# Mutants of a minibinder against a Methylobacterium DUF6894 protein

The target was a DUF6894 domain-containing protein from Methylobacterium.

Target sequence: MPLFYFHLRTPTGLDPDEDGLTMPNIETAYLEACASIPDMAIDLIREGLSPMPYAFVITNEAGEILMEIPFAERLRDPQRQIRPKQTTRARRLSQEIADAIGAARATTQRSREILARARGTS

Starting binder sequence: DNYLTYFYVREFPDGTLVITVRDGVVTATANGLTIRADFSRDGPPTLTITLNGRDIPARSEYLDEFDSPRDFALFLRDLFEEEYDADDQ

In silico complex, binder last:
């Protein structure tokens, strides 16, 4: 079975995979890399880092780049259309949640204004 | 037991949205708001909403409108993006 290397592109550079994994083909390597991305992204977020600039760079043993898998590509679903159910209950839920989002944002804005005034008087 | 089936993050100028689906539980957070919908239990799903640690009344029966946890997660993503993008003018 061929040997594939799963290097990690980070905001500060490439983090090389020095060991690699033997796998039947590039499709299997792709699927395994994609499967690992969600948990890696959770770990990054817990450390206060954005997963969006990260990517896997898969190479063969000779160092030839076979593919790149941006974390952002696997963490979004750009092909999902916005087609919510058009029931009265779905619309009411949409409004209740939208109101909650607005309240959260307004509270954040007020807190930032209070802190800005406090810093300005110190 | 840690089946993460959906993950979404988006940074807005005034907050960061994180949405996950893990083991049939949808969680969305932004600006101190947490929306949690638990589809993992036998019986009706439950919806909770908290803002800065305080419970906001939520109608769990409205979750019947969604076919899956992922469908609810995408619904939340679209709502958050609509609310945040509307104020970026």
């Amino acid at each position: 079975m061929p040997l594939f290397y799963f290097h990690l592109r980070t905001p500060t550079g490439l983090d090389p995979d020095e060991d690699g994994l033997t796998m039947p083909n590039i499709e299997t390597a792709y699927l395994e890399a994609c499967a690992s991305i969600p948990d890696m992204a959770i770990d990054l977020i817990r450390e206060g880092l954005s997963p969006m600039p990260y990517a896997f760079v898969i190479t063969n043993e000779a160092g030839e780049i076979l593919m790149e898998i941006p974390f952002a590509e696997r963490l979004r679903d750009p092909q999902r259309q916005i087609r919510p159910k058009q029931t009265t209950r779905a619309r009411r839920l949409s409004q209740e949640i939208a109101d909650a989002i607005g309240a959260a944002r307004a509270t954040t804005q007020r807190s930032r204004e209070i802190l800005a005034r406090a810093r300005g008087t110190s | 037991d840690n089946y993460l089936t959906y993950f979404y993050v988006r940074e807005f100028p005034d907050g960061t949205l994180v949405i996950t689906v893990r083991d049939g539980v949808v969680t969305a957070t932004a600006n101190g708001l947490t929306i949690r919908a638990d589809f993992s239990r036998d019986g009706p799903p439950t919806l909770t909403i908290t803002l800065n640690g305080r419970d906001i009344p939520a109608r769990s029966e409205y979750l019947d409108e969604f076919d899956s946890p992922r469908d609810f997660a995408l619904f939340l993503r679209d709502l958050f993006e609509e609310e945040y993008d509307a104020d970026d003018q």

All structures were computed, and every reported change in binding was a prediction model's score for the interface, not a measurement.

## 1. Asp1Ser and Phe75Met

The first mutant changed the binder's N-terminal Asp1 and, in its second helix, Phe75. Neither had assignable contacts, as the starting design could not be placed reliably on the target.

The mutant was superior by the score and became the incumbent, the design on which the next mutants were built. Met75 lay against target Ser94, while Ser1 made no consistent contact. Flexible methionine may have fitted better than a rigid ring, though neither mutation was tested alone.

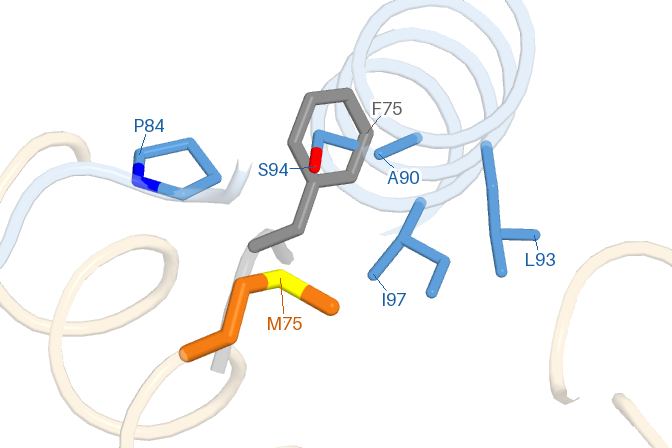
Phe75Met near target Ala90, Leu93, Ser94 and Ile97, with the old side chain gray, the new one orange and target residues blue. Each close-up shows one of several predicted models, with close polar atoms joined by dashes; the description keeps to bonds found in a majority of the models.

## 2. Val9Asn and Tyr84Trp

Val9, in the binder's first strand, had rested on target Leu31, and Tyr84, in the second helix, on target Ile101 and Arg105.

A predicted loss followed, and the incumbent was kept. The mutant had no dependable pose. Polar asparagine may have been a poor neighbor for leucine, or tryptophan too bulky for the tyrosine site.

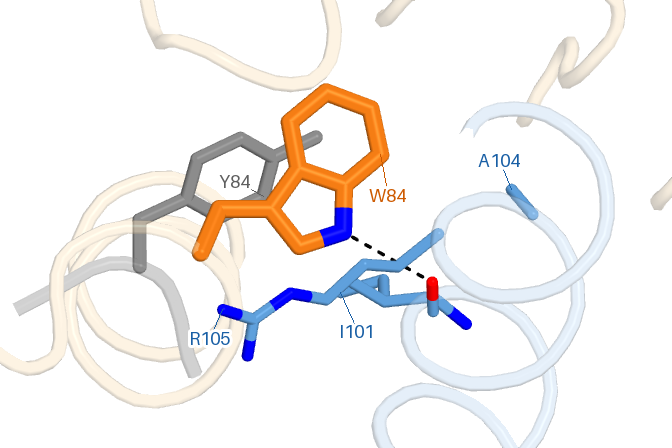
Tyr84Trp with target Ile101, Ala104 and Arg105.

## 3. Glu65Met and Leu74Ile

Glu65, in the binder's first helix, had formed a salt bridge with target Arg89 and a hydrogen bond to Thr87, and had packed against Arg89 and Ala90. Leu74, in the second helix, had no regular target partner.

This mutant was inferior by the score, and its placement was uncertain. Methionine cannot reproduce the charge pairing of a carboxylate, which made position 65 the likelier cause.

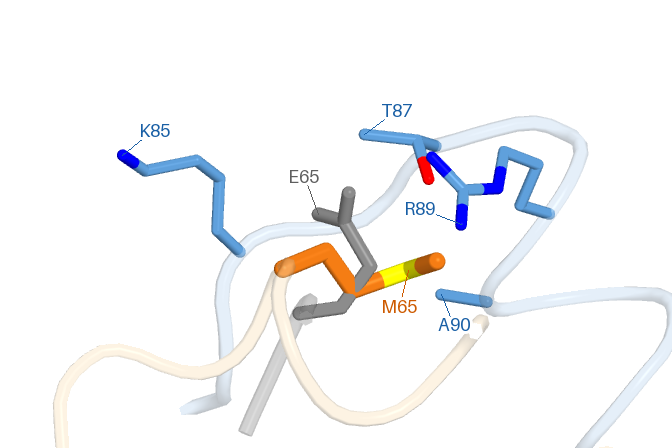
Glu65Met with target Thr87, Arg89 and Ala90.

## 4. Asp14Gln and Met75Pro

The binder's loop residue Asp14 had formed a salt bridge with target Arg105, and helical Met75 had touched target Ser94.

The result was a large predicted loss, with no reliable binding mode. Glutamine removed the negative charge, and proline, lacking a backbone amide hydrogen, probably distorted the second helix. Either could have contributed.

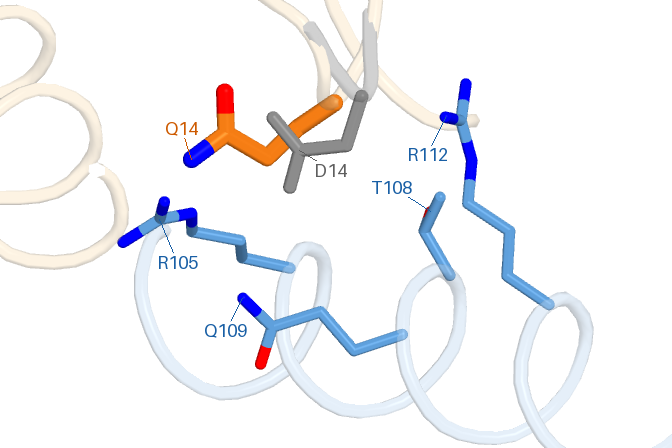
Asp14Gln, with the mutant laid onto the earlier design's pose, beside target Arg105, Thr108, Gln109 and Arg112.

## 5. Arg59Glu and Glu65Leu

Both binder residues had been in salt bridges: Arg59, in a loop, with target Glu96, and Glu65 with target Arg89, alongside its contacts to Thr87 and Ala90.

By the score, the mutant was inferior to the incumbent, and the model could not settle on a pose. Glu59 would have faced a like charge, while Leu65, like methionine before it, could not pair with arginine.

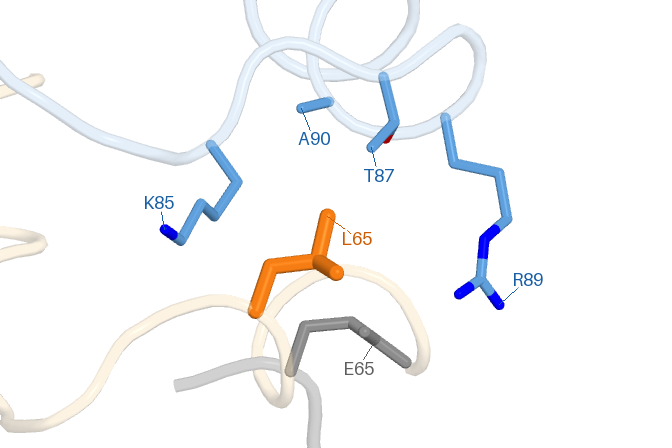
Glu65Leu with target Thr87, Arg89 and Ala90.

## 6. Tyr3Leu and Leu51Trp

Tyr3, in the binder's N-terminal loop, had lain against target Ile65. Leu51, in the fifth strand, had covered target Ala103 and Ala104.

The score was essentially unchanged, so the incumbent stood. Leu3 made no lasting contact, Trp51 met target Ala104 and Thr107, and binder Asn31 gained contact with target Arg105. Position 51 appeared to have room for a large ring, although gains and losses may have cancelled.

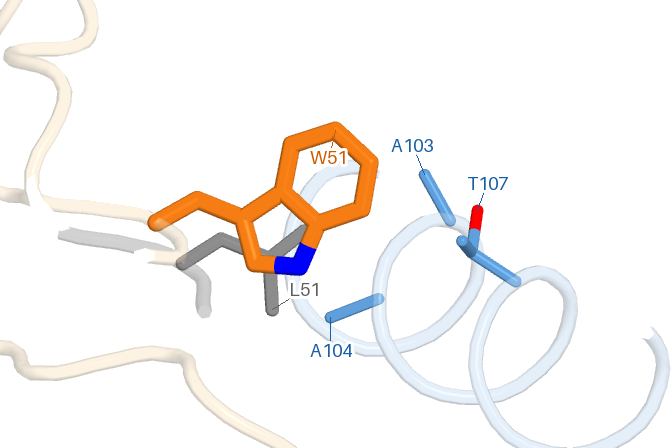
Leu51Trp with target Ala103, Ala104 and Thr107.

## 7. Asn31Arg and Glu61Gln

The binder's loop residue Asn31 had touched target Ala104 and Thr108, hydrogen bonding to the latter. Glu61, in the first helix, had a backbone hydrogen bond with target Arg89.

The pair produced a predicted loss and left the pose unresolved. Both mutations made the binder more positive opposite an arginine-rich target helix, and arginine may also have been too long for the asparagine site.

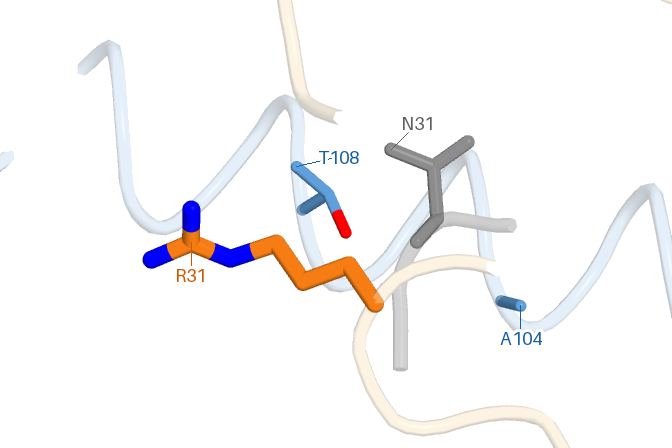
Asn31Arg with target Ala104 and Thr108.

## 8. Phe7Asn and Asp78Thr

Phe7, in the binder's first strand, had packed against target Glu27, Tyr30 and Met67, with a backbone hydrogen bond to Tyr30. Asp78, in the second helix, had only grazed target Gln81, Ile82 and Arg83.

The mutant scored about level with the incumbent and was not adopted. Neither new residue held a contact, and the pose shifted: binder Arg70 reached target Tyr30, while binder Arg59 stopped packing on target Glu96. The rearrangement may have compensated for the missing ring.

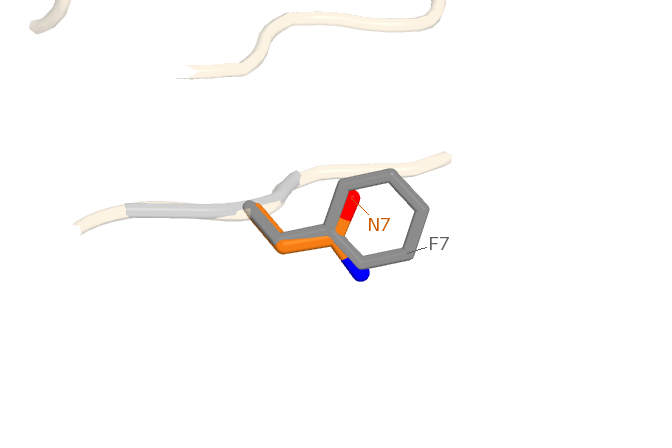
Phe7Asn, with the old binder laid onto the new pose and no target residue near enough to draw.

## 9. Glu82Thr and Asp87Asn

Both sites lay in the binder's second helix. Glu82 had brushed target Gln81, and Asp87 had formed a salt bridge with target Arg105.

No clear predicted change resulted, and the incumbent remained. Thr82 had no persistent partner, and Asn87 kept only marginal contact with the arginine. This bridge seemed dispensable, perhaps because binder Asp14 and Glu83 were also available to Arg105.

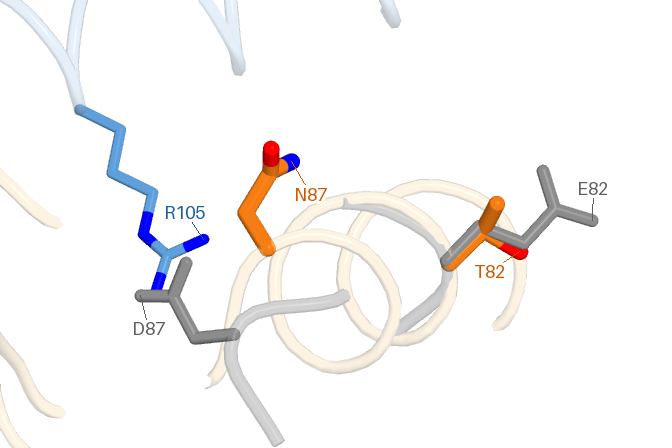
Asp87Asn and Glu82Thr, with the old binder laid onto the new pose, beside target Arg105.

## 10. Leu33Phe and Tyr62Val

Leu33, in the binder's fourth strand, had sat against target Ala100, Ile101 and Ala104. Tyr62, in the first helix, had rested on target Arg89 and Leu93.

The mutant was far inferior by the score and lacked a credible pose. Phenylalanine may have crowded the alanine-rich surface, while valine probably fell short of the residues that tyrosine had reached. The two effects could not be separated.

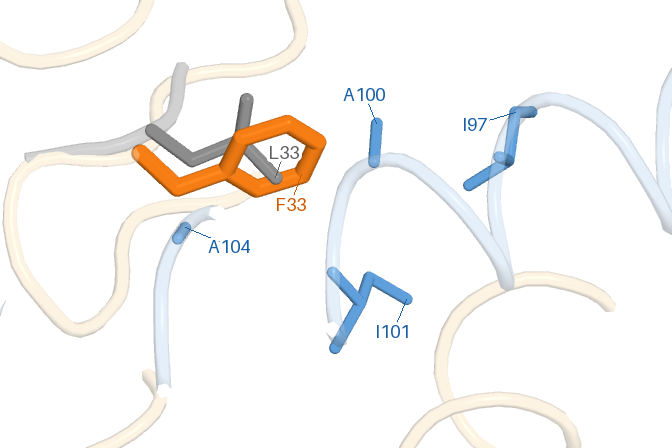
Leu33Phe with target Ile97, Ala100, Ile101 and Ala104.

## 11. Phe66Asn and Phe80Glu

Phe66, in a binder loop, had made glancing contact with target Leu93. Phe80, in the second helix, had packed against target Ile101.

Together the mutations caused a large predicted loss, and no pose could be trusted. Burying a carboxylate against isoleucine would be costly, and removing both rings may also have weakened the binder's own core.

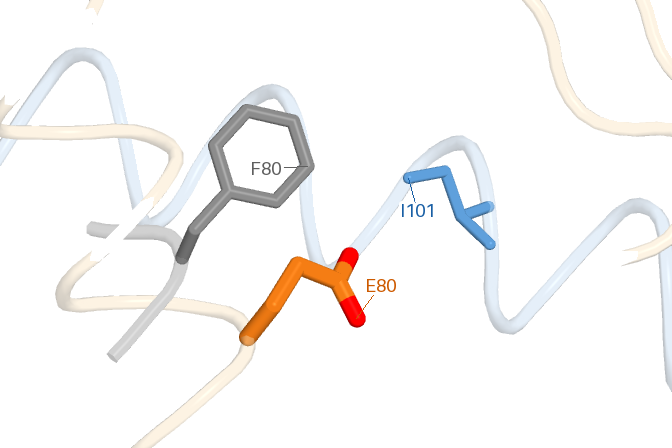
Phe80Glu with target Ile101.

## 12. Glu61Phe and Glu83His

Binder Glu61 had made a backbone hydrogen bond with target Arg89. Glu83, in the second helix, had packed against target Ile101 and Arg105, holding the arginine through a salt bridge and a backbone hydrogen bond.

The score ranked this mutant as inferior, and its position on the target was unclear. Each mutation removed an acid beside a target arginine, and the loss of the Glu83 bridge offered the more direct explanation.

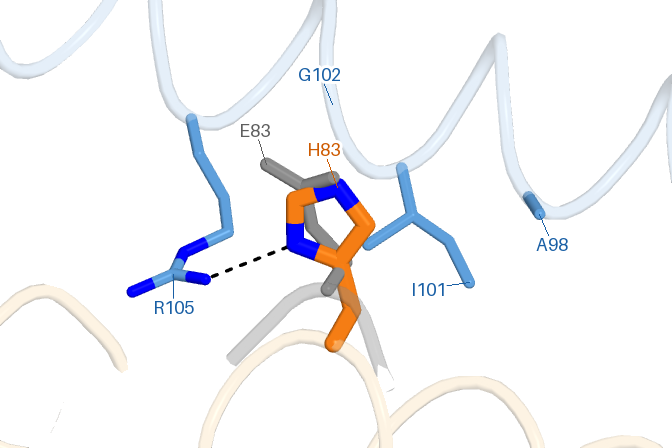
Glu83His with target Ala98, Ile101, Gly102 and Arg105.

## 13. Leu51Asn and Asp78Lys

Binder Leu51 had contacted target Ala103 and Ala104, and binder Asp78 had skimmed the target loop from Gln81 to Arg83.

The outcome was a near tie, which left the incumbent in place. Asn51 still touched Ala104, and Lys78 lay against Ile82. Binder Glu83 gained contact with target Gly102, while binder Asn31 lost Ala104. Both mutated sites appeared permissive, having now each accepted quite different side chains.

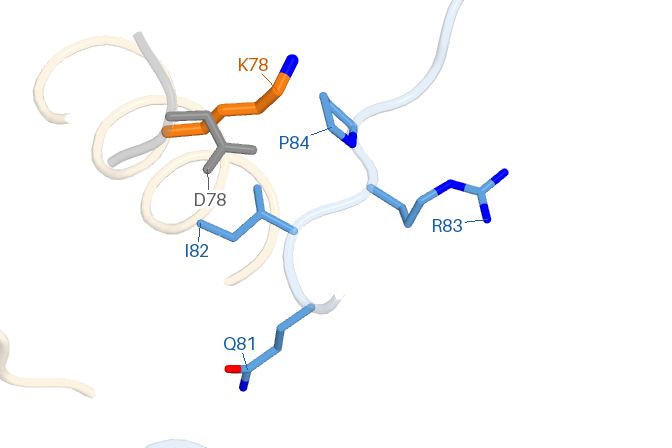
Asp78Lys with target Gln81, Ile82, Arg83 and Pro84.

## 14. Leu51Glu and Glu83Phe

This mutant altered binder Leu51, which had faced target Ala103 and Ala104, and binder Glu83, which had touched target Ile101 and bridged to Arg105.

It registered a predicted loss and could not be docked with confidence. Given the earlier tolerance at position 51, removal of the Glu83 carboxylate was the more plausible cause, although a charge against the alanines may have added to it.

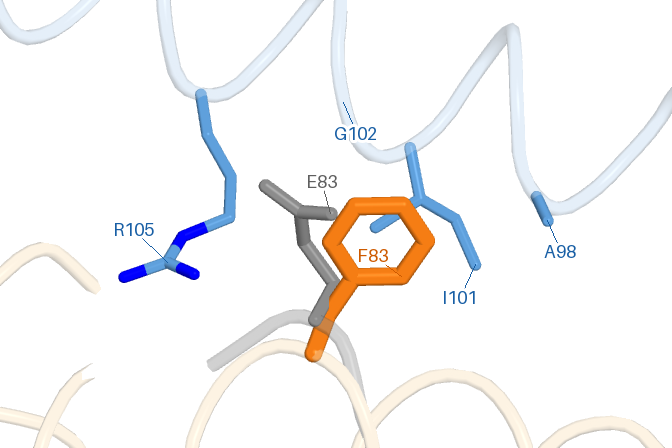
Glu83Phe with target Ala98, Ile101, Gly102 and Arg105.

## 15. Phe7Ile and Glu82Ile

Binder Phe7 had lain among target Glu27, Tyr30 and Met67, whereas binder Glu82 had scarcely reached target Gln81.

The score hardly moved, and neither mutation was carried forward. Ile7 preserved the packing and the backbone hydrogen bond to Tyr30, suggesting that the site did not need an aromatic ring. Ile82 made no stable contact, and binder Asp14 gained a backbone hydrogen bond with target Arg112.

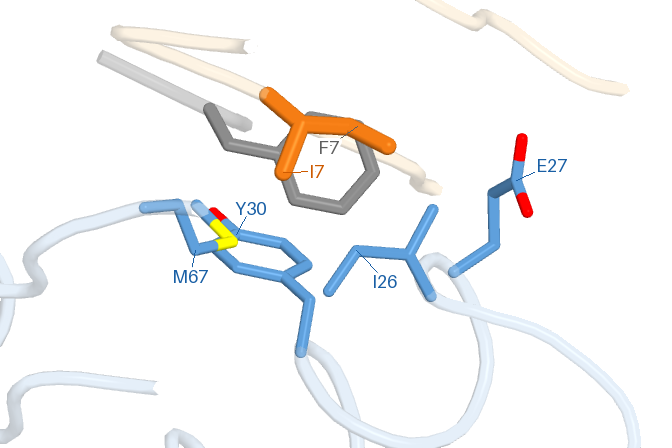
Phe7Ile with target Ile26, Glu27, Tyr30 and Met67.

## 16. Gly15Phe and Glu83Gln

Gly15, in the binder's second strand, had no consistent target contact. Binder Glu83 had engaged target Ile101 and Arg105.

The mutant proved inferior by the score, with no well-defined pose. Glutamine kept the shape of glutamate but not its charge, so the result, like those for histidine and phenylalanine, pointed to the salt bridge. Replacing glycine could also have strained the binder's backbone.

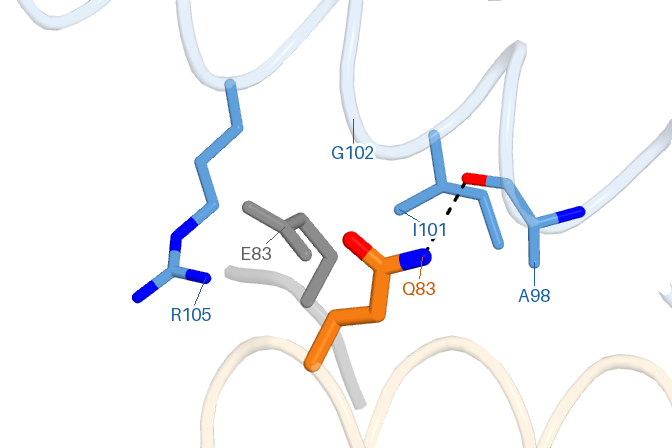
Glu83Gln with target Ala98, Ile101, Gly102 and Arg105.

## 17. Phe7Met and Leu79Met

Binder Phe7 had contacted target Glu27, Tyr30 and Met67. Leu79, in the second helix, had packed against target Ser94 and Ile97.

The model returned a predicted loss and an unreliable pose. Because position 7 had tolerated both asparagine and isoleucine, Leu79Met was the stronger suspect. Compact leucine may have fitted the target helix better than a longer, more mobile chain.

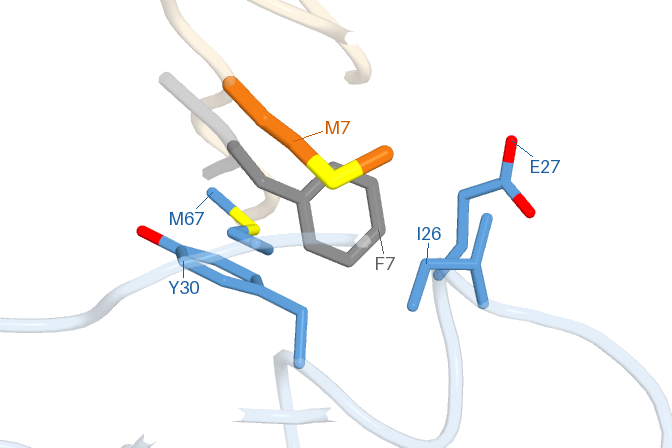
Phe7Met with target Ile26, Glu27, Tyr30 and Met67.

## 18. Val18Thr and Leu76Val

Val18, in the binder's second strand, had lightly touched target Glu27. Leu76, in the second helix, had rested on target Ile97.

A predicted gain made this mutant the new incumbent. Thr18 had no steady partner, and Val76 only grazed Ile97 and Ile101, so the local contacts did not explain the gain. Elsewhere, binder Tyr3 reached target Met67, and binder Leu4 moved from Met67 to Ile26 and Glu27. Binder Phe7 lost Met67 and its hydrogen bond with target Tyr30.

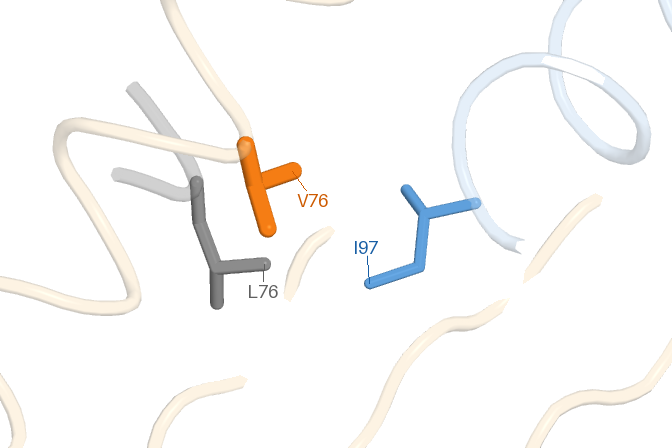
Leu76Val with target Ile97.

## 19. Leu4Phe and Glu11Arg

Leu4, in the binder's N-terminal loop, had packed against target Ile26, Glu27 and Tyr30, with a backbone-to-backbone hydrogen bond to target Leu66. Glu11, in the first strand, had no regular contact.

The mutant was far superior by the score and replaced the incumbent. Phe4 kept Ile26 and the Leu66 bond, and Arg11 lay against target Leu31. Binder Asn2 gained a hydrogen bond to target Glu64, and binder Phe7 exchanged Leu31 for Ile26 and Met67. Binder Arg22 lost a salt bridge with target Glu27, and binder Arg70 ceased packing on target Glu73.

The ring and the long arginine stem may have seated this end of the binder more snugly, but neither could be credited alone.

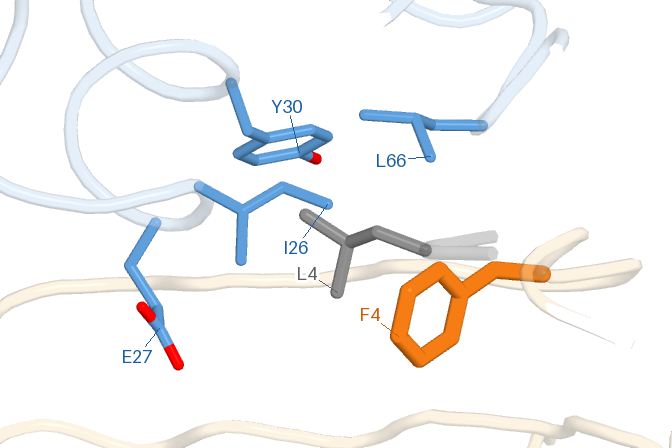
Leu4Phe with target Ile26, Glu27, Tyr30 and Leu66.

## The best design and the target's preferences

The best design carried Asp1Ser, Leu4Phe, Glu11Arg, Val18Thr, Phe75Met and Leu76Val. It was far superior to the start by the score, and its interface was predicted with confidence.

Final binder sequence: SNYFTYFYVRRFPDGTLTITVRDGVVTATANGLTIRADFSRDGPPTLTITLNGRDIPARSEYLDEFDSPRDFALMVRDLFEEEYDADDQ

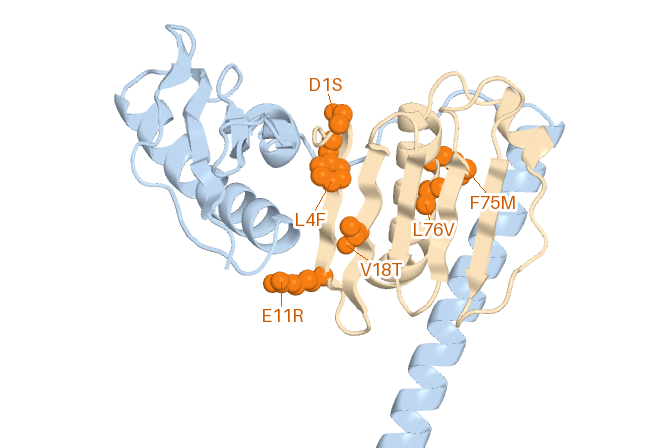
The final complex, with the target pale blue, the binder pale orange and side chains differing from the start as orange spheres.

Because mutations came in pairs, preferences at single positions remained inferences. Along the target helix from Arg89 to Arg112, the predictions favored closely fitted nonpolar or aromatic binder residues: Tyr62 on Leu93, Met75 and Leu79 at Ser94, and Leu33 and Phe80 on Ile101. They also favored complementary charges, most consistently binder Glu83 at target Arg105 and binder Glu65 at target Arg89. The evidence was thinner for binder Asp14 at Arg105 and binder Arg59 at target Glu96.

At the second patch, formed by target Ile26, Tyr30, Leu31 and Met67, the best prediction combined binder Phe4, Phe7, Val9 and Arg11 with backbone pairing to target Leu66. Binder positions 7, 51, 78, 82 and 87 tolerated at least some substitution.

The predictions argued against uncharged residues at binder positions 65 and 83, like charges across the interface, and proline within the second helix. They also disfavored polar groups against the target's nonpolar core contacts, such as Ile101, and marked size changes at binder positions 33 and 62.